# Fitting a helical minibinder to an acetyltransferase

The starting design is a 73-residue minibinder that rests its first and third helices on the strands and loops of its target, [ribosomal protein bS18]-alanine N-acetyltransferase from Thermodesulfobacteriota. All structures and effects on binding come from computer prediction, not measurement.

Target sequence: MHIRQMNGGDVATVSAIEERSLSAWNRQQIRSELQRKYGIALVAVAPDGEVRAWCCGLQTGVEAELLKITVGPEVRRSGIGRALLQEFCSIAKGQGAEQIFLEVRSQNHPALRLYEQHGFLKTGRRKDYYKEPVDDAVMYVLRLNDDPE

Starting design: MFDFDPARALDEEYFDRVALEYLPQIIRKGPDIPGEEYDNALRIIRYYLGLPELEGPARFRMERFLARVEALR

The predicted pose of the binder on its target:
């Protein structure tokens, strides 16, 4: 399994992965984020060459945001989500990010554990933020400097 | 100074110019920005936060800009 920058050829496969998740983005949304200025978009590729997971976000200067991270159901619990998150954070830090922000469904316990194990800290909660089904958003930040001024 | 047009506020390209280019520049300039540019940035941020159509990560981003710009004083 290796991680690389997403390209246009990945859109169809990423869209298929998304269709099996809550709050799925459609193909047009995925394509728009791939082309967005200041975007970071990554895919995880299995040894057979198949894309099995993806993530995307934005970075403007010292702040970055993880907007989406989705792992295909057949490769969940294999460490791919952790690898994508690590690479996203590494790229953002290398580009000068001091903080990374994200929001996640409060009932997505695997994602909550993933972020907290990576060092993300809860900063807030927004009631009924997500729909279909209704769920709260838990808000997190990762500080890339451990010595705040 | 950014000449903000409220009629275009929810146009995606216009919003990206405001949120991904202009407001980050204000934050990078820091406390040395002229008072009128500070006031203009606050006005723009507060206009967006008053729009119920602004949701999700875009709203959270604008909330962080508000905190960062207010801290420049």

On binder helix 1, Asp16 and Glu21 form salt bridges with the target's Arg36 and Lys37, while Leu20 and Pro24 lie against its Thr60. Helix 3 sets Pro57 and Phe60 on the target and pairs charged side chains with the target's Glu63, Glu65 and Arg126. Each candidate makes one change to the parent, the best design so far.

## Helix 3 at position 57 and the middle of helix 1

Problem: What happens on changing proline 57 to tyrosine, in helix 3?

Solution: Computed binding goes down, and proline stays. Pro57 rests on the target's Leu67, whereas the tyrosine candidate cannot be placed reliably. The larger ring may fit poorly, or the helix may benefit from proline's rigid backbone.

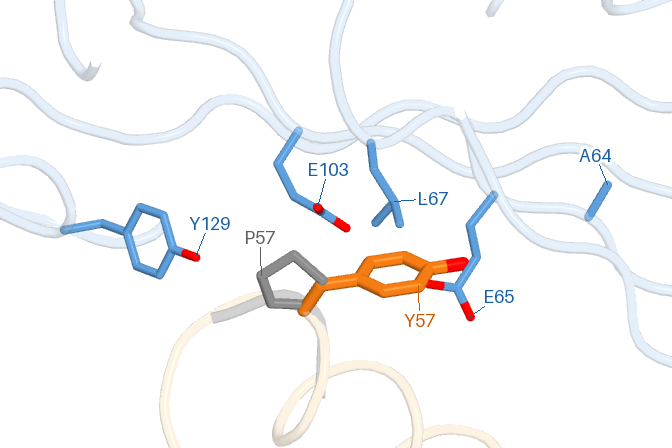
Proline 57 to tyrosine, overlaid on the parent's pose near target Leu67 and Tyr129, with the old side chain gray, the new one orange and target residues blue. Dashes in these pictures mark polar contacts in a single prediction; the discussion ignores those that don't recur across predictions.

Problem: How does leucine 20 to alanine, in helix 1, fare?

Solution: It scores far above the starting design and becomes the parent. Leu20 touches the target's Arg36, Tyr38 and Thr60, and Ala20 keeps the latter two. Elsewhere, binder Arg68 gains a hydrogen bond to target Gln99, and binder Glu12 comes near the like-charged target Glu33. A lone methyl group may let the helix settle more comfortably.

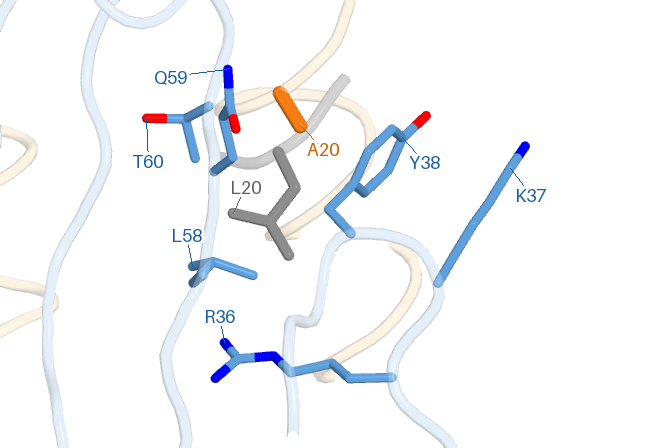
Leucine 20 to alanine beside target Arg36, Tyr38 and Thr60.

Problem: What about alanine 20 to glutamate?

Solution: The change is predicted to be strongly deleterious and is dropped. Alanine's fit against target Tyr38 and Thr60 gives way to an uncertain binding arrangement. Glutamate probably needs more room, and shielding its charge from water would be costly.

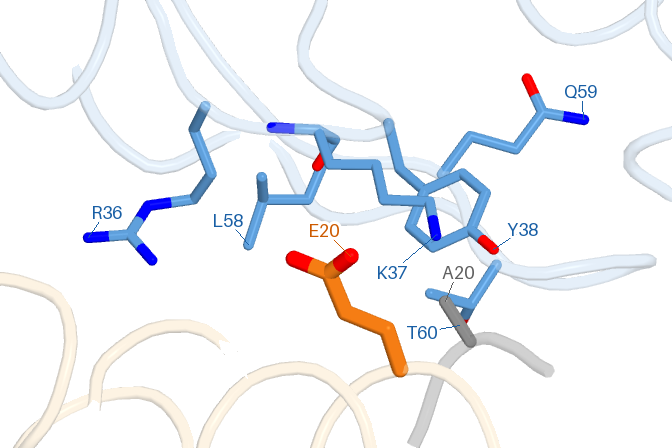
Alanine 20 to glutamate near target Tyr38, Leu58 and Thr60.

Problem: One helical turn away, what does aspartate 16 to alanine do?

Solution: This candidate scores below the parent, so aspartate remains. Ala16 touches target Tyr38 but gives up the salt bridge to Arg36. Binder Arg61 gains contact with target Leu58, and binder Glu12 leaves target Glu33, but these shifts apparently do not repay the lost charge pair.

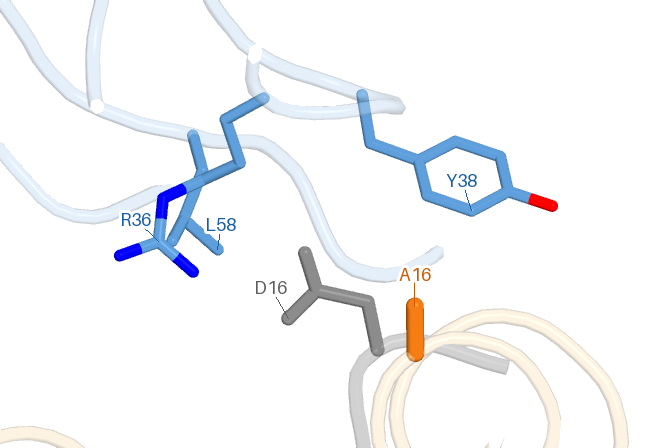
Aspartate 16 to alanine with target Arg36, Tyr38 and Leu58.

Problem: How does alanine 20 to arginine compare?

Solution: Computed binding goes down sharply, and alanine is kept. No dependable pose replaces the parent's packing on target Tyr38 and Thr60. Both charge signs fare badly here, which suggests trouble with bulk or with burying any charge.

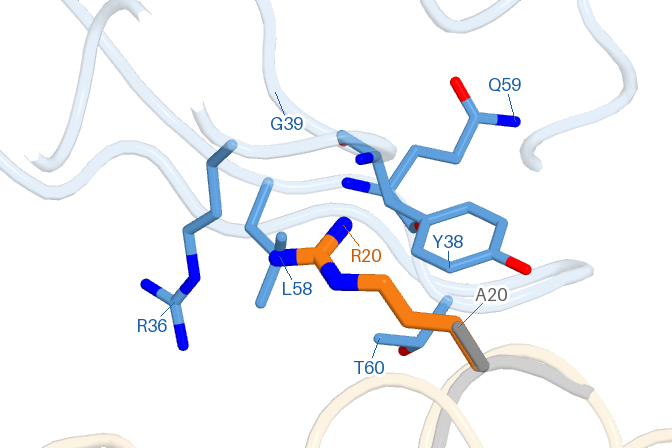
Alanine 20 to arginine, overlaid on the parent's pose near target Arg36, Tyr38 and Thr60.

## The ring at position 60 and the charge at position 17

Problem: What follows from changing phenylalanine 60 to glycine, in helix 3?

Solution: The candidate scores far below the parent and is set aside. The phenyl ring nestles among the target's Glu103, Arg126, Tyr129 and Met139, while glycine only grazes Arg126. Losing this broad packing is the likely cost, and glycine's flexibility may also weaken the helix.

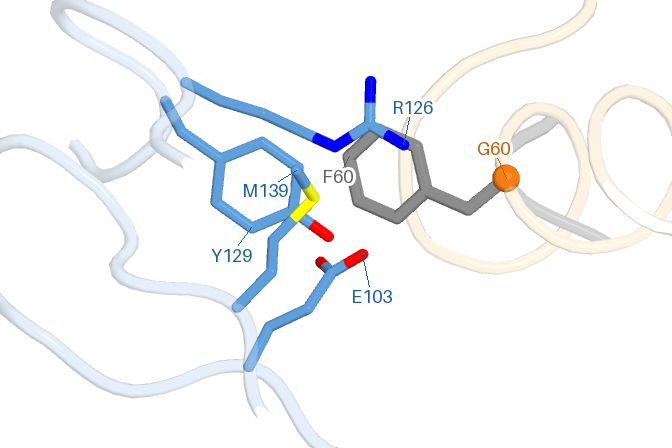
Phenylalanine 60 to glycine among target Glu103, Arg126, Tyr129 and Met139.

Problem: What is the effect of arginine 17 to glutamate, in helix 1?

Solution: The change is predicted to be beneficial and is carried forward. Arg17 has no lasting contact with the target, and Glu17 only brushes its Tyr38, while binder Glu21 loses its salt bridge to target Lys37. These contacts do not explain the gain. A negative charge may simply suit the target loop bearing Arg36 and Lys37.

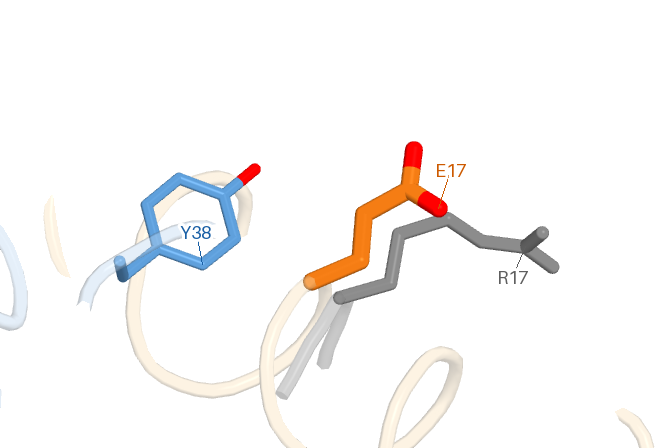
Arginine 17 to glutamate near target Tyr38.

## Helix 3 from position 63 to 68

Problem: Where does arginine 68 to tyrosine leave the design?

Solution: It scores far below the parent, which keeps Arg68. Arginine makes a salt bridge with target Glu63 and a hydrogen bond with Gln99. Tyrosine still touches and hydrogen bonds to that glutamate, but lacks the charge and misses Gln99, which probably accounts for the drop. Binder Pro24 also leaves target Gly61, although binder Glu21 regains target Lys37.

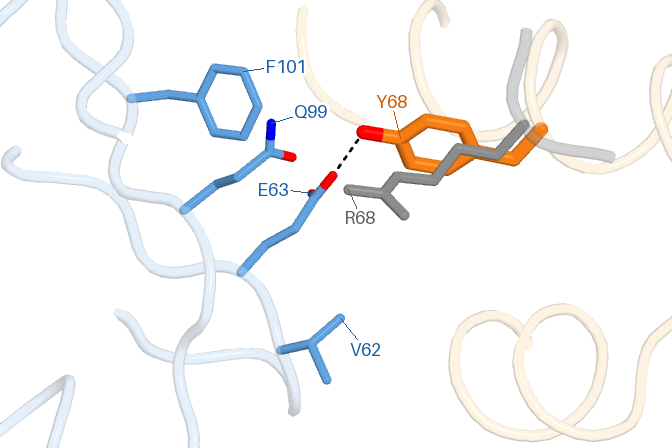
Arginine 68 to tyrosine with target Glu63, Gln99 and Phe101.

Problem: What comes of phenylalanine 65 to tyrosine?

Solution: This is predicted to be roughly neutral, and the parent stands. Phe65 makes no consistent target contact, whereas tyrosine hydrogen bonds to target Thr60. Binder Glu21 pairs with target Lys37 and binder Arg64 packs against target Glu63, but binder Asp16 loses packing on target Arg36 and Tyr38. The gains and losses may cancel.

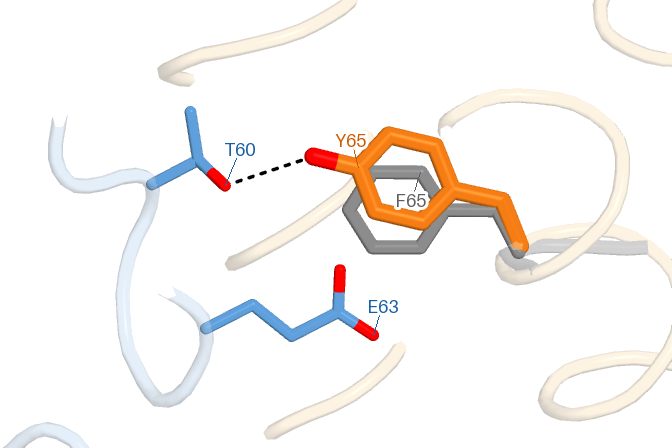
Phenylalanine 65 to tyrosine beside target Thr60 and Glu63.

Problem: How does the design respond to arginine 64 to lysine?

Solution: Computed binding goes down steeply, so arginine is retained. Arg64 bridges the target's Glu63 and Glu65 and leans on its Phe101; with lysine, the binder's placement is uncertain. Lysine keeps the charge, but its single amino group probably cannot serve both glutamates as arginine's broad, flat tip does.

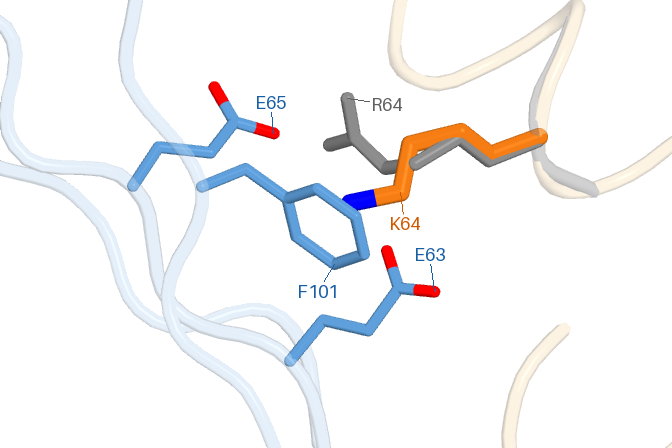
Arginine 64 to lysine, overlaid on the parent's pose near target Glu63, Glu65 and Phe101.

Problem: And changing the binder's own glutamate 63 to aspartate?

Solution: It is predicted to be highly deleterious and is not kept. The glutamate forms a salt bridge with target Arg126, while the aspartate candidate yields no trustworthy pose. Being one carbon shorter, aspartate may not reach its partner, and it is also less suited to helices.

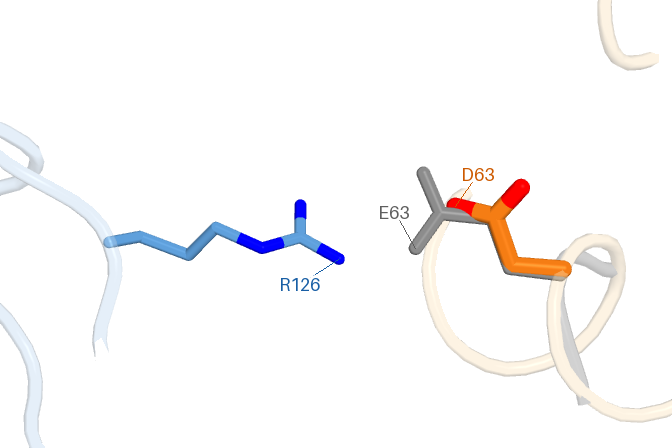
Binder glutamate 63 to aspartate, overlaid on the parent's pose near target Arg126.

## Helix 1 at positions 20 and 12

Problem: What does alanine 20 to valine do?

Solution: It scores below the parent, and alanine stays. Valine keeps target Tyr38 and Thr60 and adds Leu58, and binder Glu21 regains target Lys37. However, binder Asp16 loses packing on target Arg36 and Tyr38, as does binder Pro24 on target Gly61. The branched side chain seems to gain contact at its neighbours' expense.

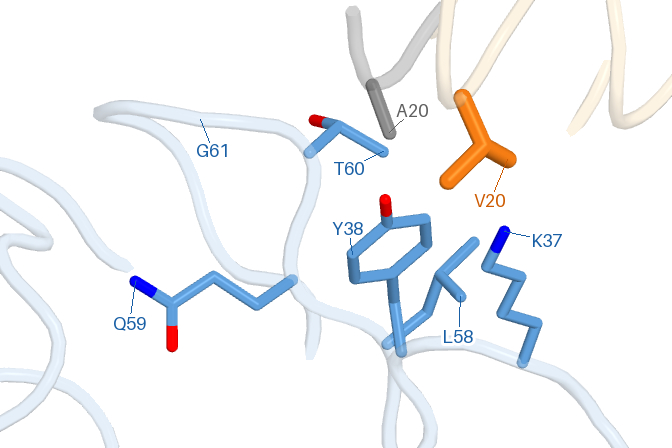
Alanine 20 to valine against target Tyr38, Leu58 and Thr60.

Problem: How does alanine 20 to tyrosine fare?

Solution: Computed binding goes down by a wide margin, and the change is discarded. Where alanine sits against target Tyr38 and Thr60, the tyrosine candidate finds no convincing placement. The ring is plausibly too large for the gap.

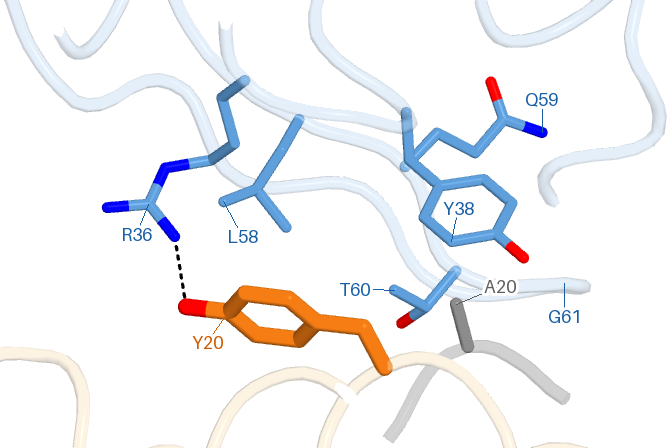
Alanine 20 to tyrosine near target Tyr38, Leu58 and Thr60.

Problem: What results from glutamate 12 to leucine?

Solution: Computed binding goes up, and this candidate becomes the parent. Glu12 forms a salt bridge with target Arg36 but also lies close to target Glu33. Leucine keeps the packing on Arg36 without either charge interaction, while binder Asp16 stops packing on that arginine. Relief from repulsion may outweigh the lost salt bridge.

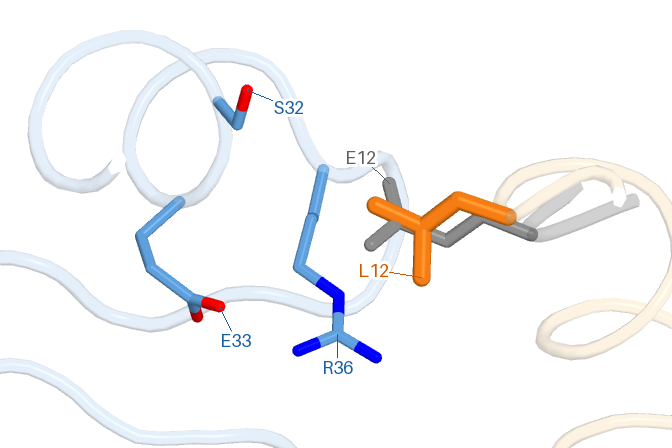
Glutamate 12 to leucine beside target Ser32, Glu33 and Arg36.

Problem: In this parent, what is the effect of alanine 20 to aspartate?

Solution: The change is predicted to be severely deleterious, so Ala20 remains. Its contacts with target Tyr38 and Thr60 are replaced by a pose too uncertain to read. Even a short acid probably brings too much bulk and charge to this spot.

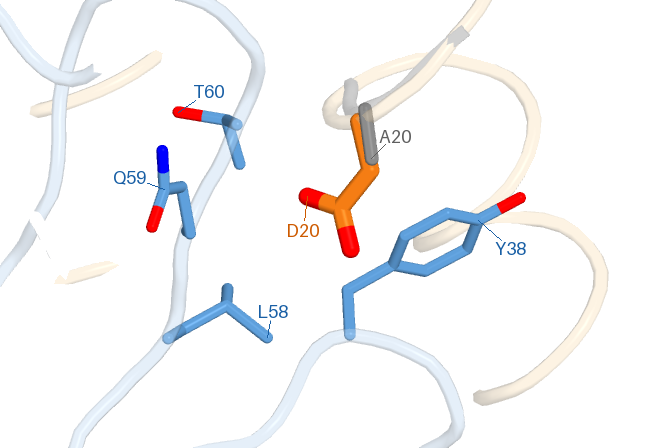
Alanine 20 to aspartate, overlaid on the parent's pose near target Tyr38, Leu58 and Thr60.

Problem: What about alanine 20 to leucine, which restores the starting residue?

Solution: It scores far below the parent and is dropped. Leucine touches target Tyr38 and Thr60 just as alanine does, and binder Glu21 regains target Lys37. Yet binder Leu12 loses target Arg36, and target Tyr38 loses packing from binder Asp16 and a hydrogen bond from binder Glu17. Bulk here appears to unseat the rest of the helix.

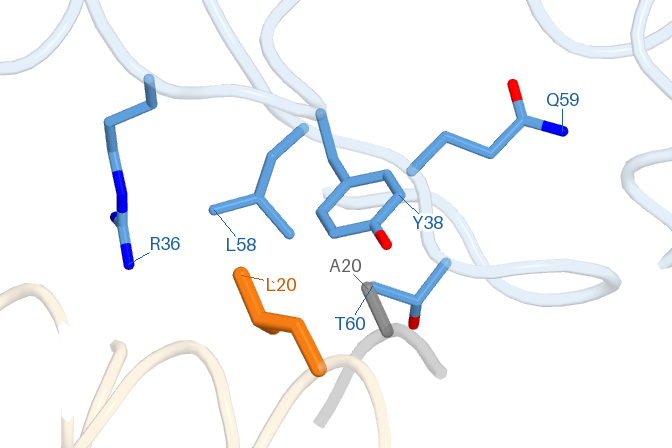
Alanine 20 to leucine with target Arg36, Tyr38 and Thr60.

## The whole interface

The best design combines leucine 20 to alanine, arginine 17 to glutamate and glutamate 12 to leucine. Its computed binding is far above the starting design's, and its interface is predicted with confidence.

Final design: MFDFDPARALDLEYFDEVAAEYLPQIIRKGPDIPGEEYDNALRIIRYYLGLPELEGPARFRMERFLARVEALR

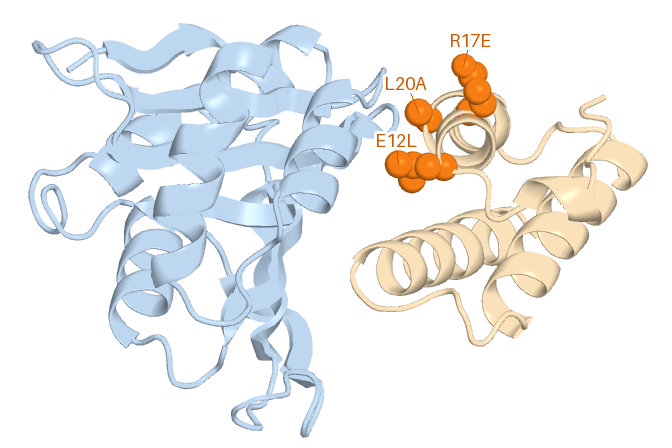
The final complex, with the target pale blue, the binder pale orange and the side chains that differ from the start as orange spheres.

On binder helix 1, the predictions favor alanine at position 20, against target Tyr38 and Thr60, flanked by acids facing the target's basic loop. In the final model, Asp16 pairs with target Arg36, Glu17 pairs with target Lys37, and both Glu17 and Glu21 hydrogen bond to target Tyr38. At position 12, near target Glu33, uncharged leucine is preferred to glutamate.

On helix 3, they favor Pro57 against target Leu67, the ring of Phe60 by target Tyr129 and Met139, and a full-length glutamate at 63 to reach target Arg126. Arginines at 64 and 68 engage the acidic patch of target Glu63 and Glu65, as does the untested Arg61. Position 65 accepts phenylalanine or tyrosine.

The changes to avoid, by these predictions, are larger or charged residues at 20, tyrosine at 57 or 68, removal of the acid at 16 or the ring at 60, and even the charge-preserving swaps to aspartate at 63 and lysine at 64.